Client: The target is bacterial holo-[acyl-carrier-protein] synthase: MIILNNFYPGVDIVDVDRIKSSIEKYQDKFLSKVFNKEEQDYCNSKSNPFIHFSGKFAAKEAVMKAVYSSKKLNSISFKDISIINDKNGVPIVFINGNSEKSINISISHTNDQAIAFAILKEK

The starting binder is a nanobody: QLQLVESGGGLVQAGGSLRLSCTASGSARWMGWFRQGPGKEREFVASIRLGDGTTYYVDSVKGRFTISRDNAKNTLYLQMNSLKSEDTAVYYCAASNGATIFVNIHWGKGTRVTVSS

Modelled complex:
Amino acid sequence: MIILNNFYPGVDIVDVDRIKSSIEKYQDKFLSKVFNKEEQDYCNSKSNPFIHFSGKFAAKEAVMKAVYSSKKLNSISFKDISIINDKNGVPIVFINGNSEKSINISISHTNDQAIAFAILKEK
Amino acid sequence: QLQLVESGGGLVQAGGSLRLSCTASGSARWMGWFRQGPGKEREFVASIRLGDGTTYYVDSVKGRFTISRDNAKNTLYLQMNSLKSEDTAVYYCAASNGATIFVNIHWGKGTRVTVSS
Repeated sequence: MIILNNFYPGVDIVDVDRIKSSIEKYQDKFLSKVFNKEEQDYCNSKSNPFIHFSGKFAAKEAVMKAVYSSKKLNSISFKDISIINDKNGVPIVFINGNSEKSINISISHTNDQAIAFAILKEK
Repeated sequence: QLQLVESGGGLVQAGGSLRLSCTASGSARWMGWFRQGPGKEREFVASIRLGDGTTYYVDSVKGRFTISRDNAKNTLYLQMNSLKSEDTAVYYCAASNGATIFVNIHWGKGTRVTVSS
């Protein structure tokens, strides 16, 4: 029998308009606080970048929730987490610049909302 | 105050090429191109950050379209190759002093591109 108490989920849902408004109001200050250059380049290449910014924002929130639930880290922030897409478009989690194999994520969206799910597998 | 004047639109056969131009009356942090096809919303095509030349392209035009700038002429170009009927649209020059091309956009009046089979 698989012991499921080794898995710590996190989920977050974000209104795209909230992220759009934050970018419009705070511009570089918001973008540089939340997203690194690679993430910004990815989103800015899309026909509706606000959906993709919202997806990555939700993914970082989901990762933080999963990490806090596991009690592995007491302090983790947006700047510590990067969501980088591989050649197939699969989002991969990096923490402090290192690929984090213990955390897998999935991101979905509509025109109005983005949702992300993270699951942390403790050894 | 910032004025953008597009030119170079026209009728072209599928597989053909066309070069759009946009002359700006002032400076901007970003310049780019958007398009609006029949019955569709205006969509992003390409942009360039004028300070360092960084470019972005929507996936549907990568490898076919090239955005460039002639600083001496204050002119933005869009070289469109391997044109498809789906590229038929009014093309708008855009400029912004915001954090991305998508923020506080100034628009040109547009130039029509028609791709026939």

Where do they meet?

Consultant: On a mostly helical stretch of the target from Ile23 to Phe53. Numbering is sequential along each chain, with no antibody scheme. Binder Arg29 and Asp59 form salt bridges with target Asp28 and Lys46, respectively. Binder Tyr56 hydrogen-bonds to Asp41, and in CDR3, the third binding loop, Ala99 makes a backbone hydrogen bond to Gln27 while Phe102 rests on Pro49 and Phe50. All structures and binding effects here are computed, and would take experiments to confirm.

Client: With that design as the reference, what does the binder substitution Thr100Leu do?

Consultant: This candidate is predicted to bind better. Threonine at this CDR3 position only grazes target Leu31 and Asn44, whereas leucine settles against Ile23, Leu31 and Phe53. A larger, nonpolar side chain probably suits that hydrophobic patch. This becomes the reference.

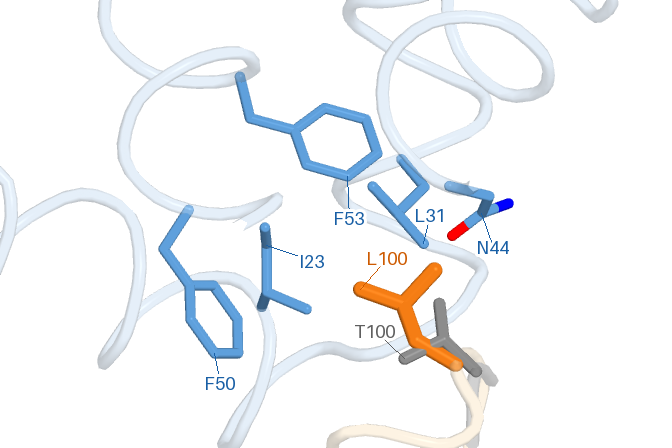
Thr100Leu, with the old side chain gray, the new one orange, and target residues including Ile23, Leu31 and Phe53 blue. These views use one predicted model apiece and draw its polar contacts as dashes; the text counts only contacts that most of the models share.

Client: What about Val103Ser, further along CDR3?

Consultant: It is predicted to bind far worse. Valine lightly touches target Ile23, Glu24 and Gln27; with serine, the binder has no reliable placement. Valine may supply useful nonpolar bulk or shape the loop, but its light contacts don't explain so large a loss.

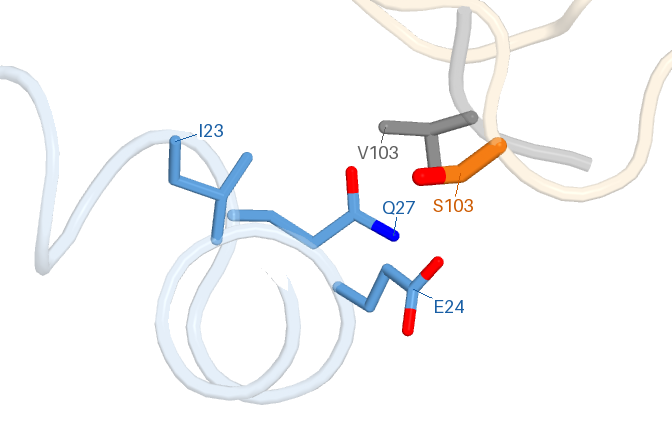
Val103Ser laid onto the earlier pose, beside target Ile23, Glu24 and Gln27.

Client: And Phe102Trp?

Consultant: Predicted binding is far better. Tryptophan keeps phenylalanine's contacts with target Pro49 and Phe50 and also reaches Asn44, so the broader ring system seems to cover this surface more fully. The reference now carries Leu100 and Trp102.

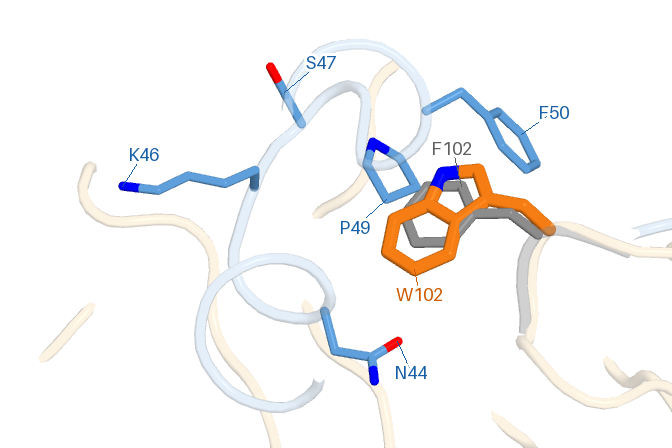
Phe102Trp near target Asn44, Pro49 and Phe50.

Client: How does Arg29Tyr + Tyr56Leu + Ala99Asp fare?

Consultant: The combination is predicted to bind far worse, and no dependable complex emerges. It removes the groups that bond to target Asp28 and Asp41, and puts a negative charge where Ala99 lies against Gln27 and Asp28. Any of these could contribute.

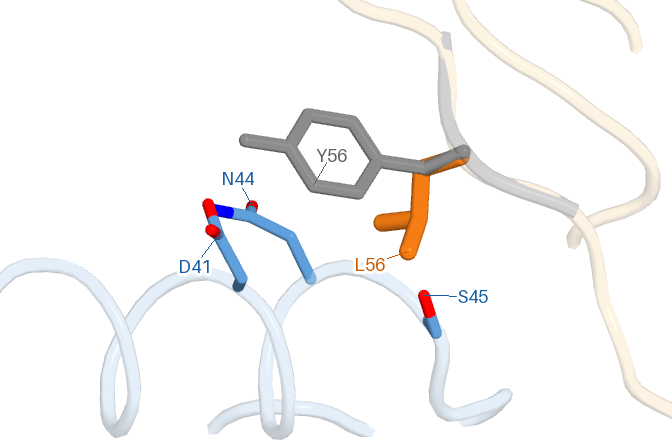
Tyr56Leu from this candidate, laid onto the earlier pose by target Asp41, Asn44 and Ser45.

Client: What if the only substitution is Arg29Thr?

Consultant: That is predicted to bind far worse. Arginine reaches from the first binding loop to pair with target Asp28. Threonine, short and uncharged, finds no lasting contact with the target.

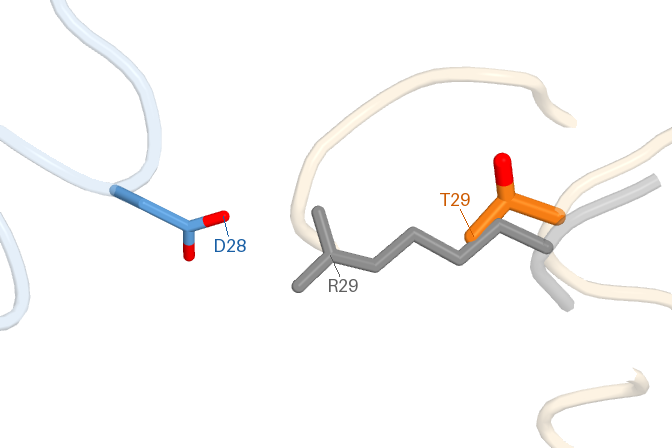
Arg29Thr beside target Asp28.

Client: And Arg29Gln, with a longer polar side chain?

Consultant: Again, far worse binding is predicted. The salt bridge to target Asp28 disappears and glutamine puts no stable contact in its place, suggesting that polarity alone is insufficient.

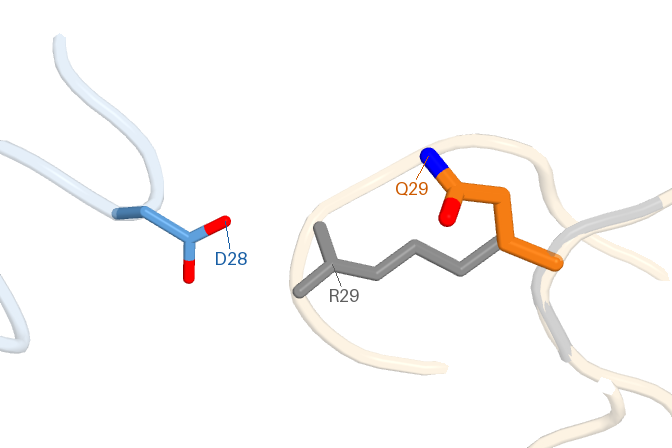
Arg29Gln with target Asp28.

Client: What happens with Gly98Asn in CDR3?

Consultant: This candidate is predicted to bind worse. Asparagine presses against target Gln27, which glycine only brushes, but neighbouring binder Ala99 loses its packing against Asp28. The added side chain may nudge the loop out of position, so Gly98 stays.

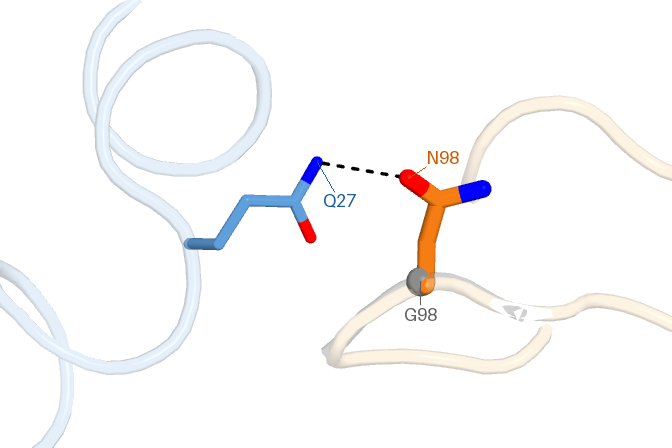
Gly98Asn next to target Gln27.

Client: How about Leu100Asn?

Consultant: It is predicted to bind far worse. Leucine's fit against target Ile23, Leu31 and Phe53 gives way to an uncertain binding position. Asparagine is similar in size but polar, which points to hydrophobic character as a requirement here.

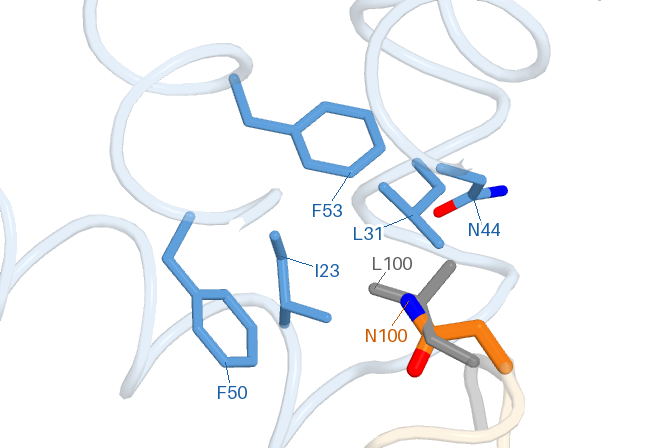
Leu100Asn among target Ile23, Leu31, Phe50 and Phe53.

Client: And asparagine elsewhere, as Arg29Asn?

Consultant: Binding comes out far worse in the prediction. Asparagine holds no steady contact in place of the bridge to target Asp28, and binder Leu100 also loses touch with Phe53. The bridge may help seat other parts of the interface.

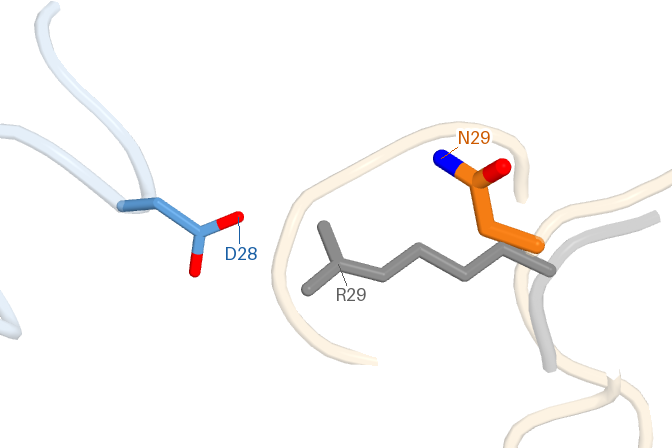
Arg29Asn near target Asp28.

Client: What does Arg29Lys + Tyr56Leu + Trp102Glu give?

Consultant: A candidate predicted to bind far worse, with no trustworthy arrangement on the target. Lysine keeps the positive charge, but leucine cannot replace the hydrogen bond to target Asp41, and glutamate puts a charge where tryptophan covers Asn44, Pro49 and Phe50. Lysine's own effect cannot be separated out.

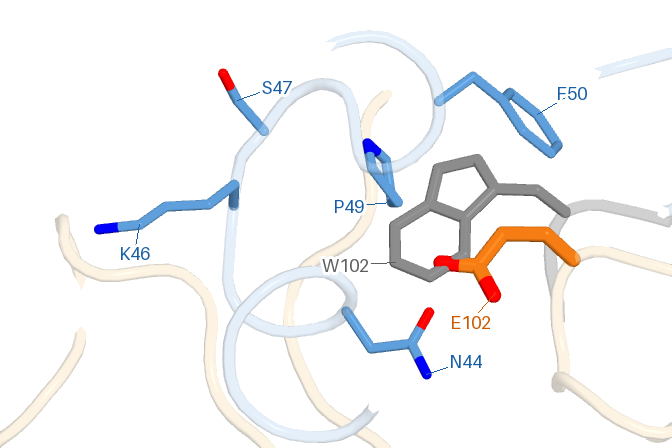
Trp102Glu from this candidate, with target Asn44, Pro49 and Phe50.

Client: What about reversing a charge with Arg29Glu?

Consultant: That too is predicted to bind far worse. Glutamate makes no persistent contact, and both the salt bridge and binder Ala99's packing against target Asp28 are lost. Repulsion is plausible, though the neutral replacements suggest that losing the bridge is costly enough.

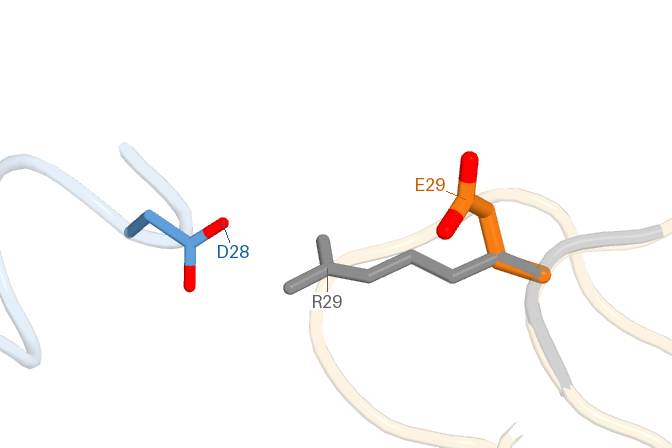
Arg29Glu alongside target Asp28.

Client: How does Trp30Tyr + Val103Ile + Ile105Pro compare?

Consultant: It is predicted to bind better. In the reference, Val103 leans on target Glu24; isoleucine keeps that contact and adds Phe50. Tyr30 gives up tryptophan's faint touch on Asn44, and position 105 has no regular target contact before or after. Elsewhere, binder Arg49 gains a salt bridge with Asp41. Extra packing or a stiffer CDR3 could help, but no single substitution can take the credit. All three enter the reference.

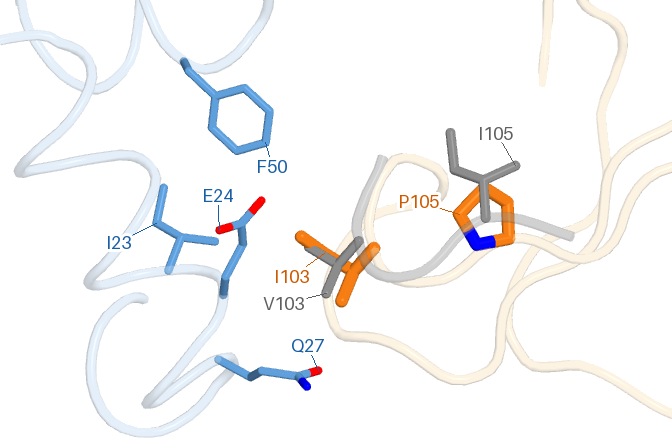
Val103Ile and Ile105Pro, with target Ile23, Glu24, Gln27 and Phe50.

Client: From there, what does Tyr56Lys do?

Consultant: Far worse binding is predicted. Tyrosine, flanking the second binding loop, hydrogen-bonds to target Asp41 and lies against both it and Asn44. With lysine the complex is poorly defined, so a charge complementary to Asp41 apparently cannot stand in for the ring and its hydroxyl.

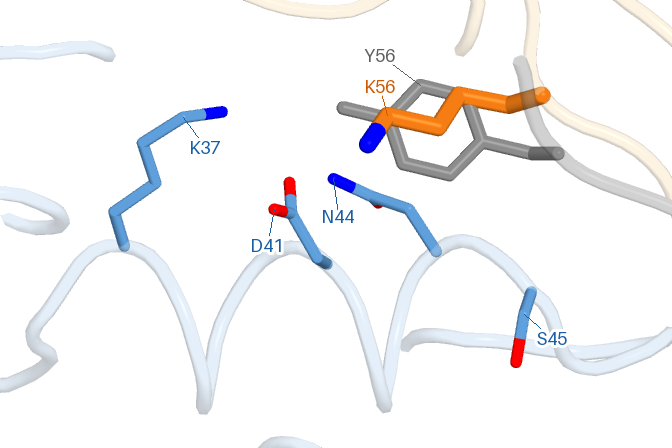
Tyr56Lys near target Lys37, Asp41, Asn44 and Ser45.

Client: And Leu100Tyr?

Consultant: This one is predicted to bind far worse. Leucine by now nestles among target Ile23, Leu31, Phe50 and Phe53, while the tyrosine candidate finds no convincing placement. Its ring may be too bulky, or its hydroxyl too polar, for that patch.

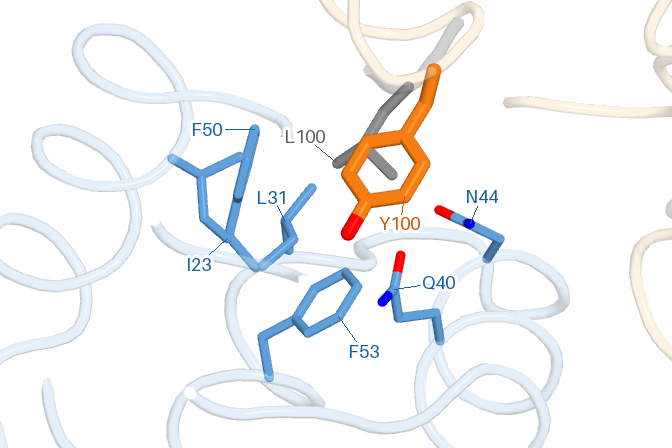
Leu100Tyr amid target Ile23, Leu31, Phe50 and Phe53.

Client: What comes of Asp52Leu + Tyr56Phe + Gly98Arg?

Consultant: The candidate is predicted to bind far worse, and its position on the target is unresolved. Binder Asp52 only skims target Lys37, as Gly98 does Gln27, while phenylalanine lacks the hydroxyl for bonding to Asp41. The lost charge, the lost bond or crowding in CDR3 could each matter.

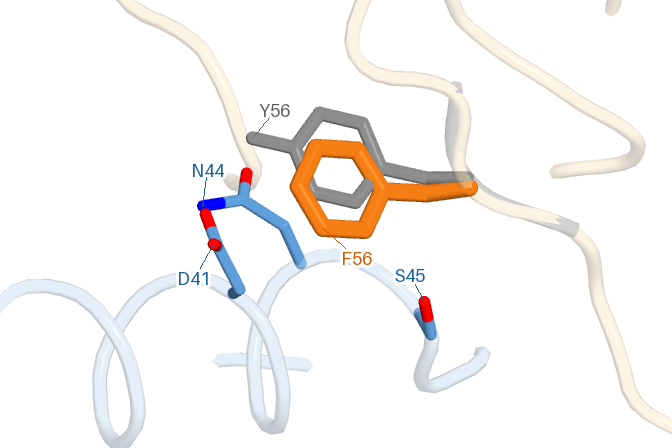
Tyr56Phe from this candidate, laid onto the earlier pose by target Asp41, Asn44 and Ser45.

Client: What does Tyr56Leu do on its own?

Consultant: Alone, it is predicted to bind far worse. Leucine still sits against target Asp41 and Asn44, but the hydrogen bond is gone. Binder Arg49 also loses its bridge to Asp41 and Leu100 its contact with Phe50, although Ala99 regains packing against Asp28. Nonpolar contact alone seems inadequate here, and the reference keeps Tyr56.

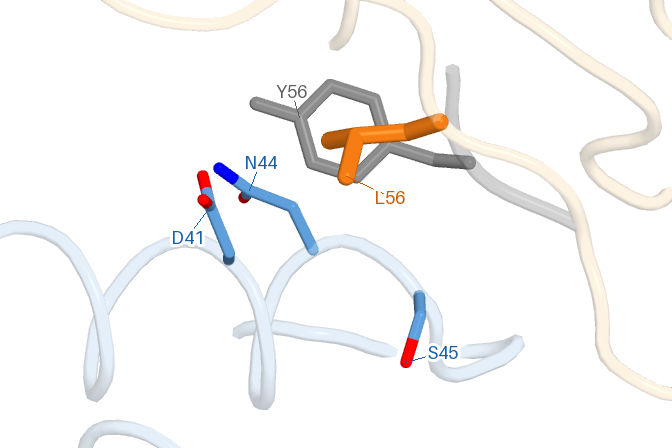
Tyr56Leu beside target Asp41, Asn44 and Ser45.

Client: Which design is best overall?

Consultant: The one carrying Trp30Tyr + Thr100Leu + Phe102Trp + Val103Ile + Ile105Pro, which is predicted to bind far better than the start: QLQLVESGGGLVQAGGSLRLSCTASGSARYMGWFRQGPGKEREFVASIRLGDGTTYYVDSVKGRFTISRDNAKNTLYLQMNSLKSEDTAVYYCAASNGALIWINPHWGKGTRVTVSS

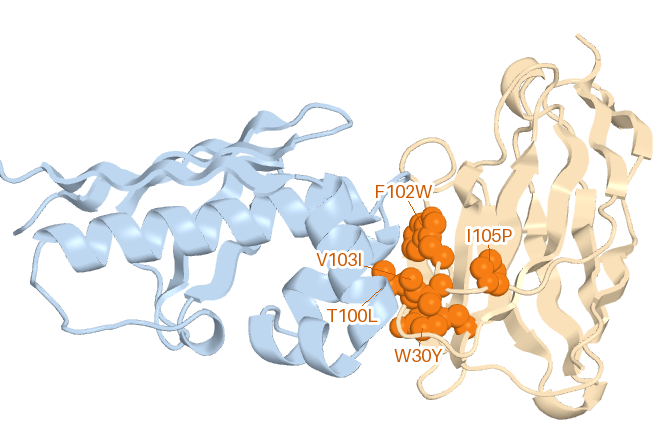
The whole final complex, with the target pale blue, the binder pale orange and the side chains that differ from the start as orange spheres.

Client: So what does this target want from a binder?

Consultant: The predictions favor a hydrophobic CDR3 supported by specific polar contacts. Binder position 100 suits a medium-sized aliphatic side chain, leucine, against target Ile23, Leu31, Phe50 and Phe53. Position 102 suits a broad aromatic one, tryptophan, over Asn44, Pro49 and Phe50. Position 103 suits a branched nonpolar residue, though isoleucine's advantage appears only together with Tyr30 and Pro105.

Around that core, they favor keeping binder Arg29 for its salt bridge to Asp28 and Tyr56 for its hydrogen bond to Asp41. The binder's Arg49 and Asp59 also form salt bridges, but no candidate varies them. The things to avoid are neutral or acidic residues at 29, leucine or lysine at 56, asparagine at 98, polar or oversized side chains at 100, and serine at 103.